Interviewer: Which surface of the target does the binder cover?

Designer: A patch of helices and neighbouring loops on a bacterial UDP-N-acetylglucosamine kinase, mixing charged and hydrophobic side chains. The binder is a nanobody. All structures and outcomes here are computed predictions, with nothing measured.

Interviewer: The target sequence is: MPLIAGPKLTNFEDVHPDLRKEAIGLIADVLAKSKSSNRPRLIHLCGIPGAGKTRYAKQWISQNCDFVCVQFDTVMEQLSGYCRDRSELGLAKAFQKWELPARAIGYHLFQSLVENRRNILFDHSATSKSHIELIQNVKNMGYHTEMHYLSCSPDEAIRRVQQREKIIQRHTPEKLIHDRHNALPELLPVYESLVDLFVSVS

The starting nanobody, numbered sequentially, is: EVQLVESGGGLVQAGGSLRLFCAASGFTIDNEYMAWLRQAPGKRREWVALITFKDRIVYADSVKDRFTISRDNAKNTVSLQMNSLKPEDTAIYFCARLGDDEPLLWGQGTQVTVSS

Predicted structure:
């Protein structure tokens, strides 16, 4: 039974067959390099773009080496087609082409990790309502669930994204940061009630 | 126009029951995440209950075992059965549709007043 489903989600079975074969190999490698747990844990991150989730995730993994980090950008960067298109078409066009396939593969990886009882750090904003169902399903499979919320003012998040743009020449619209900032507080009380442990990170 | 309209509020004695209704128009609730929230005077809005399109349900701790959320796709409505009401349940109750990366769609609200 899929952990996440919805009418707007790209399904793994709809991904091109050659790409599905590559993805299965990638997932097998992740499973081979990780270990199952008798008390599996899910740490789901939460925060607007620019809140510092990636830095927090790197620190967590460095101190908790038994966790597997799921991040859709990392999945995309491991796809040979993305790497080729990034070199030939540039970063923006490669991202546009590969974002949705990478997300579909990322959710399939996540499901495989849960089915094999791995400890998981999910580096995701949590602004999608489908993650309420995702977390509920993971709990029903015997996981201990935590949400780590990184609060950040929109002004600070915008400043951080703008500094990053000077380095990687990618624009994150200010409207997107504001929209997610406005959406997230309405979801936080649901997540607080849903997860076994809710942590606010300064 | 897309809208949600709540009804069924009123005055009730502590320990009593009340059933709220939310009618949706301009969209179908079949594939939506629907919720009830409430706001007491001088307090922030808080969530009460949520039902997913696969009928999975999450309740706030303060209402668990007393309140029941349900949906009727044929009538395009969401309901909230409220039992064992307490004065602390006095609030305006709002029906909402959850979105992705965007604010919730809200109804007008319906007043529930629980007297001691």
């Amino acid at each position: 039974m899929p952990l996440i489903a919805g009418p707007k989600l790209t399904n793994f079975e709809d991904v091109h067959p050659d790409l599905r074969k590559e993805a299965i190999g990638l997932i097998a490698d992740v499973l081979a390099k990780s270990k199952s747990s008798n008390r599996p844990r899910l740490i789901h991150l939460c925060g607007i773009p620019g809140a510092g989730k990636t830095r927090y995730a790197k620190q967590w993994i460095s101190q908790n080496c038994d966790f597997v980090c799921v991040q859709f950008d990392t999945v995309m960067e491991q796809l040979s087609g993305y790497c080729r298109d990034r070199s030939e078409l540039g970063l923006a066009k490669a991202f546009q082409k590969w974002e949705l396939p990478a997300r579909a593969i990322g959710y399939h990886l996540f499901q495989s990790l849960v089915e094999n009882r791995r400890n998981i750090l999910f580096d995701h904003s949590a602004t999608s309502k489908s993650h309420i169902e995702l977390i509920q399903n993971v709990k029903n499979m015997g996981y201990h669930t935590e949400m780590h919320y990184l609060s950040c003012s929109p002004d600070e998040a915008i400043r951080r994204v703008q500094q990053r743009e000077k380095i990687i020449q990618r624009h994150t619209p200010e409207k997107l940061i504001h929209d997610r900032h406005n959406a997230l507080p309405e979801l936080l009380p649901v997540y607080e009630s849903l997860v076994d442990l809710f942590v606010s990170v300064s | 126009e897309v809208q949600l309209v709540e009804s069924g509020g009123g005055l009730v004695q502590a320990g009593g029951s009340l059933r709220l209704f939310c009618a949706a128009s301009g969209f179908t609730i079949d594939n939506e995440y629907m919720a009830w929230l409430r706001q007491a005077p001088g307090k922030r809005r808080e969530w009460v209950a949520l039902i997913t399109f696969k009928d999975r349900i999450v309740y706030a701790d303060s209402v668990k075992d007393r309140f029941t959320i349900s949906r009727d796709n044929a009538k395009n409505t969401v309901s909230l059965q409220m039992n064992s009401l307490k004065p602390e349940d006095t609030a305006i109750y709002f029906c909402a549709r959850l979105g992705d990366d965007e604010p919730l769609l809200w109804g007008q609200g319906t007043q529930v007043t629980v007297s001691s």

Each round alters the template, our best design so far. Is Tyr33Trp, in CDR1, an upgrade?

Designer: No, a predicted downgrade. Tyrosine rests against the target's Lys129 and Ser130 and hydrogen-bonds to Glu133. With tryptophan, the nanobody cannot be placed reliably, perhaps because the larger ring fits poorly.

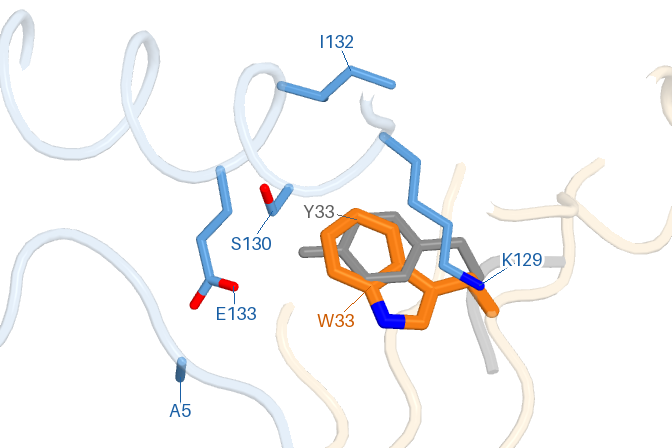
Tyr33Trp near the target's Lys129, Ser130 and Glu133, with the old side chain gray, the new one orange and target residues blue. Each close-up shows one of several predicted models, with close polar atoms joined by dashes; the description keeps to bonds found in a majority of the models.

Interviewer: What does Asp100Leu, in CDR3, do to affinity?

Designer: Reduces it, by prediction, leaving the pose uncertain. Aspartate hydrogen-bonds to the target's Ser128 and the backbone of Lys129, bonds a leucine side chain cannot make.

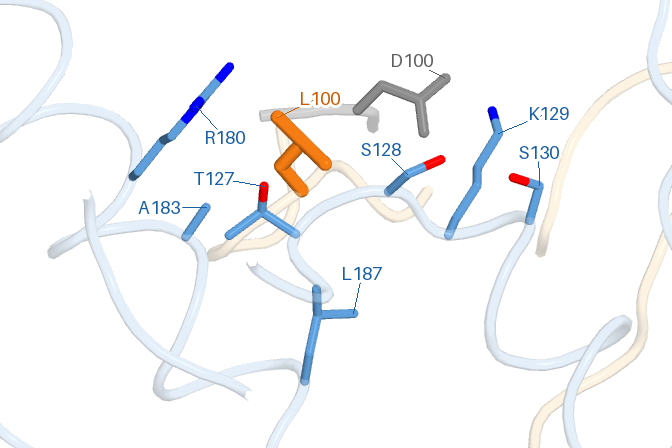
Asp100Leu laid onto the earlier pose, near the target's Ser128 and Lys129.

Interviewer: Any binding penalty from Tyr33Val?

Designer: Yes, a penalty is expected, and no dependable pose emerges. Valine lacks tyrosine's reach and its hydroxyl for the target's Glu133. With both larger and smaller residues faring worse, shape probably matters here.

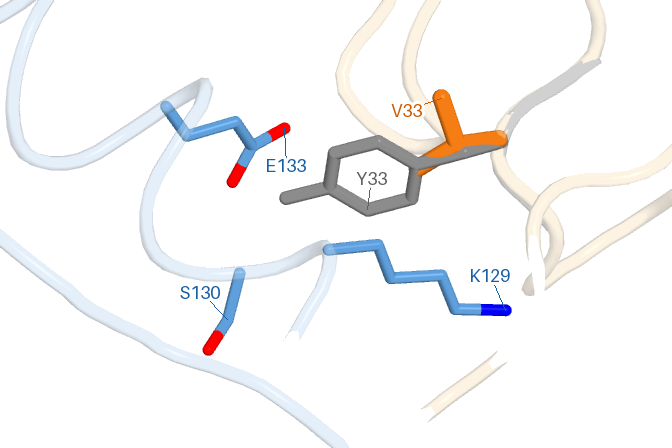
Tyr33Val beside the target's Lys129, Ser130 and Glu133.

Interviewer: Would Lys54Arg, in CDR2, make a stronger or weaker binder?

Designer: Stronger, as modelled. Lysine only grazes the target's Ala5 and Glu133. Arginine packs against both, forms a salt bridge with Glu133 and hydrogen-bonds to the backbone of Pro2. Its broad, charged tip seems to span these sites better. The nanobody's Trp106 loses contact with the target's Glu186, but this becomes the template.

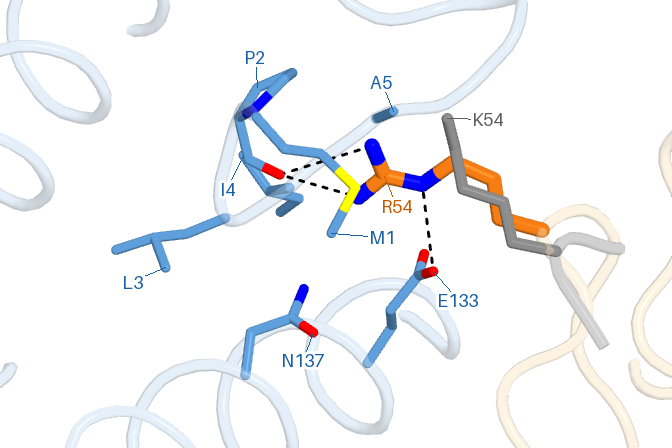
Lys54Arg among the target's Pro2, Ala5 and Glu133.

Interviewer: How does Leu50Tyr, also in CDR2, compare with that template?

Designer: Its predicted affinity falls far short, with no trustworthy placement. Leucine nestles against the target's Ile132 and Val190, a hydrophobic spot that may be too tight for a hydroxyl-bearing ring.

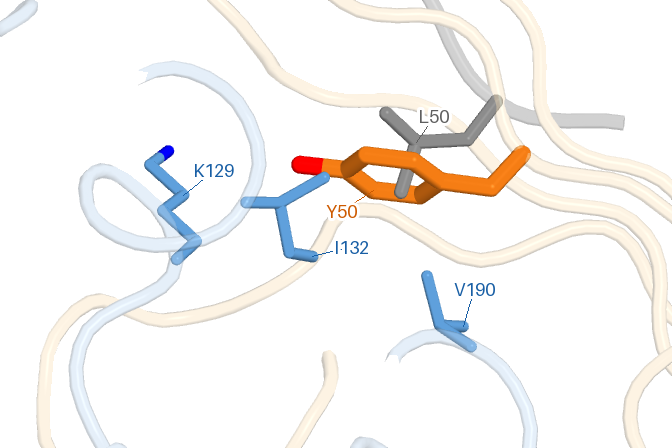
Leu50Tyr near the target's Ile132 and Val190.

Interviewer: Does binding rise after Leu98Glu, in CDR3?

Designer: No, computed binding falls sharply, and the pose is unresolved. Leucine lies against the target's Lys129 and hydrogen-bonds to it through the backbone. Glutamate might seem a natural partner for lysine, but burying a charge here probably costs too much.

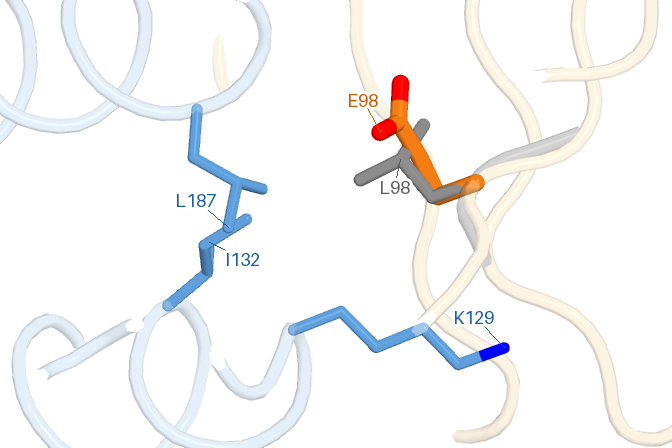
Leu98Glu laid onto the earlier pose, near the target's Lys129, Ile132 and Leu187.

Interviewer: Is Thr52Met, in CDR2, an upgrade?

Designer: No, it's modelled as a downgrade. Threonine touches the target's Glu133, and methionine adds Ile132. However, the nanobody's Arg54 loses its bond to the target's Pro2 and its packing against Ala5 and Glu133. The longer side chain apparently disturbs a useful neighbour.

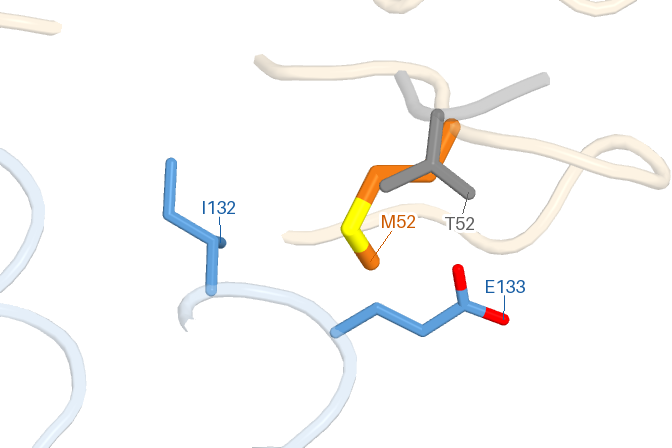
Thr52Met beside the target's Ile132 and Glu133.

Interviewer: What do Phe53Tyr and Arg54Leu together do to affinity?

Designer: They greatly reduce predicted affinity and leave the placement in doubt. Phenylalanine lies on the target's Ala5 and Gly6, and tyrosine adds a polar group. Leucine cannot reproduce arginine's bonds to the target's Glu133 and Pro2. Either swap, or both, could be responsible.

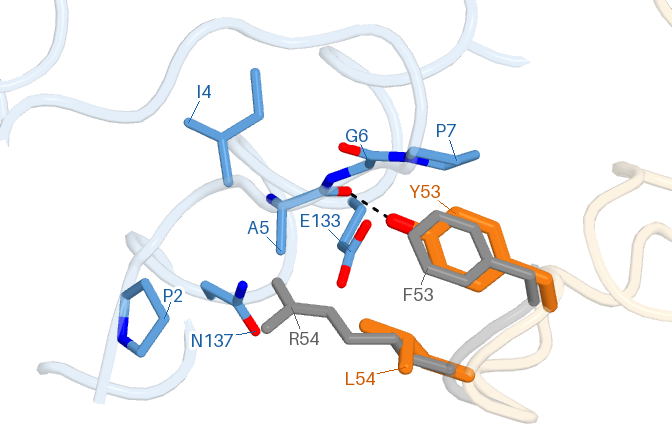
Phe53Tyr and Arg54Leu near the target's Pro2, Ala5, Gly6 and Glu133.

Interviewer: Any penalty from Leu104Ser, in CDR3?

Designer: None; the prediction is a bonus, giving a new template. Leucine packs against the target's Glu186 and bonds to it through the backbone, while serine hydrogen-bonds through its side chain. A small hydroxyl group plausibly suits this acidic neighbour better. The nanobody's Trp106 also regains its bond to that glutamate, though its Trp47 loses some contact with the target.

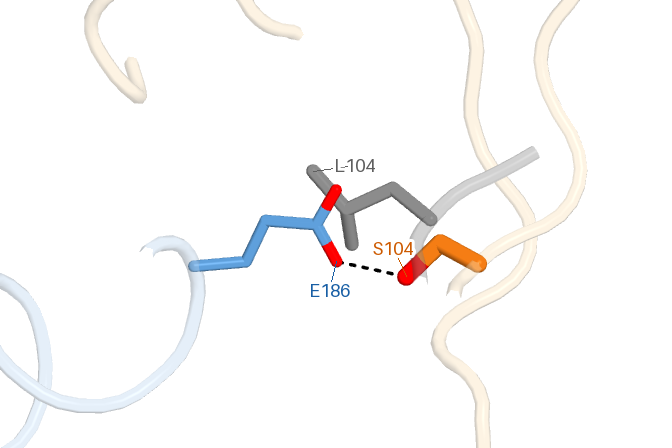
Leu104Ser beside the target's Glu186.

Interviewer: Would Gly99Asp make it stronger or weaker?

Designer: Much weaker, by prediction, with no settled pose. This CDR3 glycine scarcely meets the target's Lys129, so its contacts don't explain the drop. The loop may need glycine's flexibility or small size.

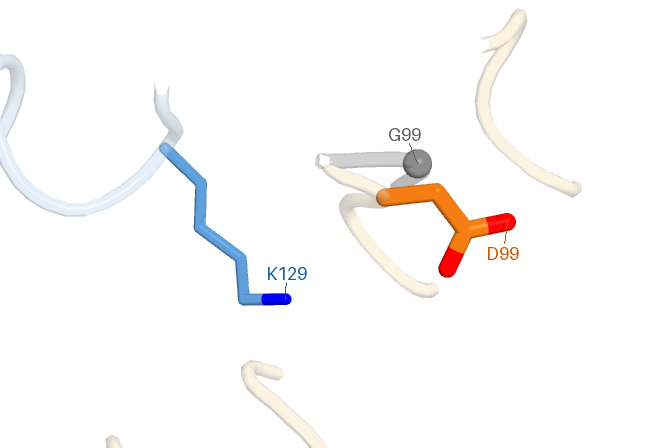
Gly99Asp near the target's Lys129.

Interviewer: How does Asp101Tyr, in the same loop, compare?

Designer: It falls short in modelled affinity. Aspartate hydrogen-bonds to the target's Thr127 and the Ser128 backbone, and forms a salt bridge with Arg180. Tyrosine keeps the packing and a backbone bond to Thr127, and reaches the target's His124, but gives up the other polar links. The new contact apparently doesn't compensate.

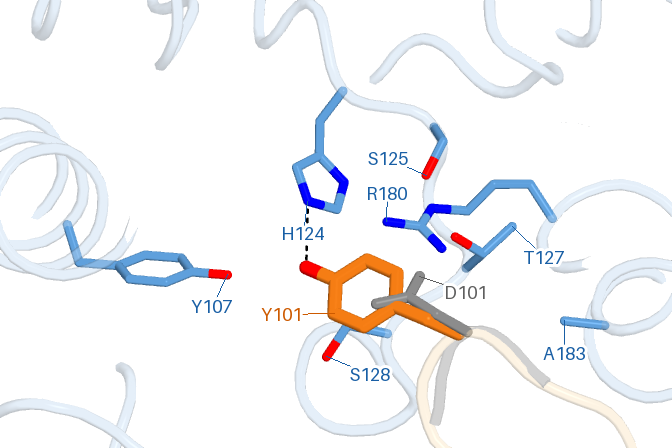
Asp101Tyr among the target's His124, Thr127, Ser128 and Arg180.

Interviewer: Does binding rise with Asp101Asn and Pro103Arg together?

Designer: Yes, predicted binding rises greatly, and both enter the template. Asparagine preserves aspartate's bonds to the target's Thr127 and Ser128, and meets Arg180 with a hydrogen bond in place of the salt bridge. Proline touches the target's Asp179, whereas arginine rests on Asn182. The nanobody's Leu98 and Ser104 gain packing against the target's Glu186, while its Arg54 and Trp106 each lose a hydrogen bond. The loop may sit better overall, but neither swap can be credited alone.

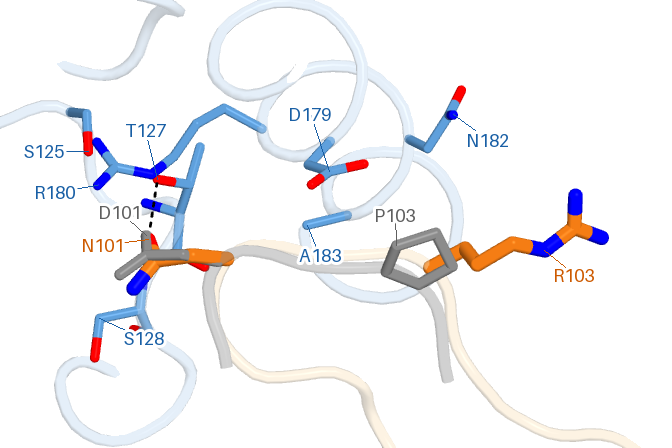
Asp101Asn and Pro103Arg near the target's Thr127, Ser128, Asp179, Arg180 and Asn182.

Interviewer: Is Tyr33Leu an upgrade on this template?

Designer: No, a large predicted downgrade. Tyrosine now covers the target's Lys129, Ser130 and Ile132, and leucine misses Ser130. That loss seems small for such a drop, but together with tryptophan and valine, it suggests tyrosine's particular shape fits best.

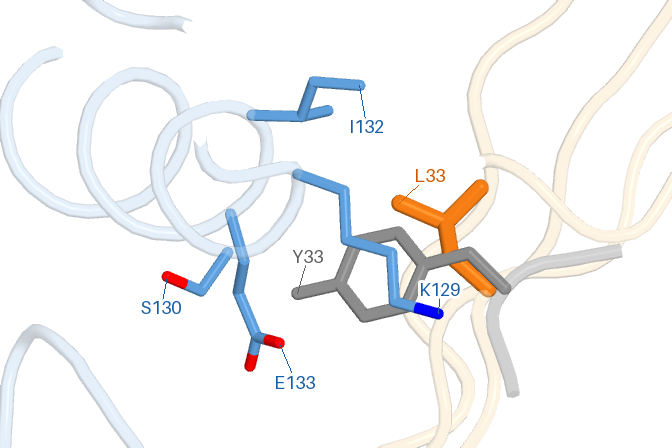
Tyr33Leu beside the target's Lys129, Ser130 and Ile132.

Interviewer: What do Tyr59Trp and Asn101Lys do to affinity?

Designer: The pair is expected to reduce it. In CDR2, either ring at position 59 merely brushes the target's Ser193. Lysine loses asparagine's hydrogen bonds and puts a positive charge beside the target's Arg180. That makes it the likelier cause, though the swaps aren't separated.

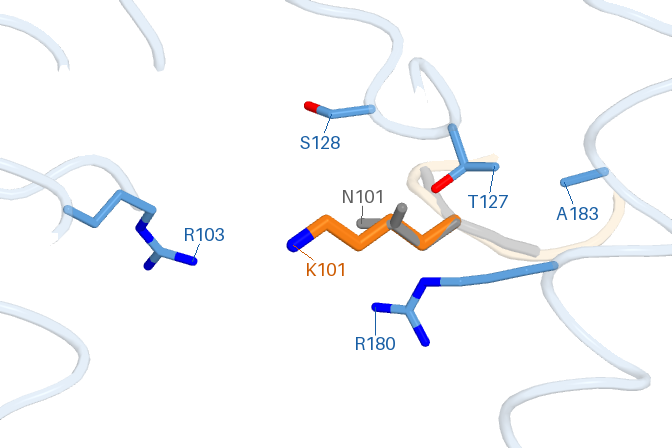
Tyr59Trp with Asn101Lys, in a close-up of the latter near the target's Thr127, Ser128 and Arg180.

Interviewer: Any penalty from Arg56Met, in CDR2?

Designer: None; it's a computed bonus and becomes the template. Arginine touches the target's Glu133 and hydrogen-bonds to Asn137. Methionine gives up that bond but lies across Ile132, Glu133 and Gln136, and the nanobody's Arg54 recovers its bond to the target's Pro2. A flexible, nonpolar side chain seems to suit this helix face.

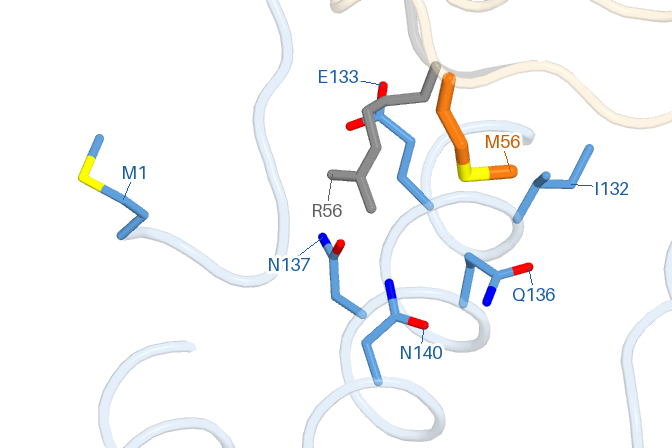
Arg56Met near the target's Ile132, Glu133, Gln136 and Asn137.

Interviewer: Would Ser104Thr make it stronger or weaker?

Designer: Neither; predicted binding is comparable, so serine stays. Both residues touch and hydrogen-bond to the target's Glu186, and the extra methyl brings no apparent benefit.

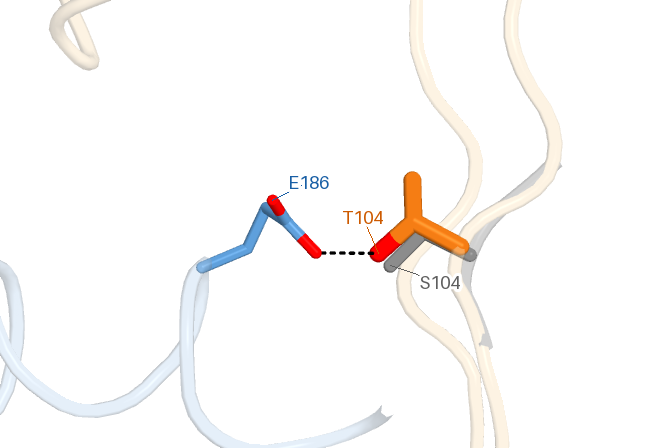
Ser104Thr beside the target's Glu186.

Interviewer: Which design is best overall?

Designer: The one carrying Lys54Arg, Arg56Met, Asp101Asn, Pro103Arg and Leu104Ser. It has a confidently modelled interface and is predicted to bind far better than the starting nanobody.

Its sequence is: EVQLVESGGGLVQAGGSLRLFCAASGFTIDNEYMAWLRQAPGKRREWVALITFRDMIVYADSVKDRFTISRDNAKNTVSLQMNSLKPEDTAIYFCARLGDNERSLWGQGTQVTVSS

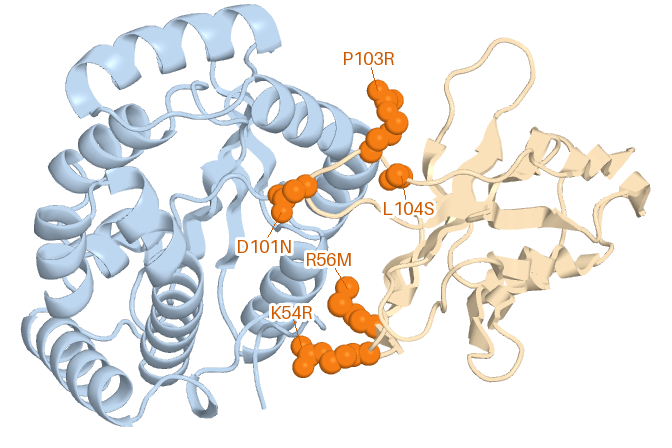
The final complex, with the target pale blue, the binder pale orange and side chains that differ from the start as orange spheres.

Interviewer: So what does this target want from a binder?

Designer: Around the target's Lys129 and Ile132, the predictions favor the nanobody's Tyr33, Leu50 and Leu98, with Trp47 covering the target's Pro189 and Val190 nearby. In CDR2, they favor a small residue at 52, arginine at 54 to reach the target's Glu133 and Pro2, and methionine at 56 along the helix. In CDR3, they favor glycine at 99 and compact hydrogen-bonding residues at 100 and 101 for the target's Thr127 to Lys129 loop, with Asn101 and Arg103 supported as a pair. Position 104 suits serine or threonine, facing the target's Glu186.

They argue against replacing the nanobody's Tyr33, adding bulk at 50 or 52, placing acids at 98 or 99, trading polar bonds for hydrophobic bulk at 100 or 101, and probably putting a positive charge at 101, beside the target's Arg180.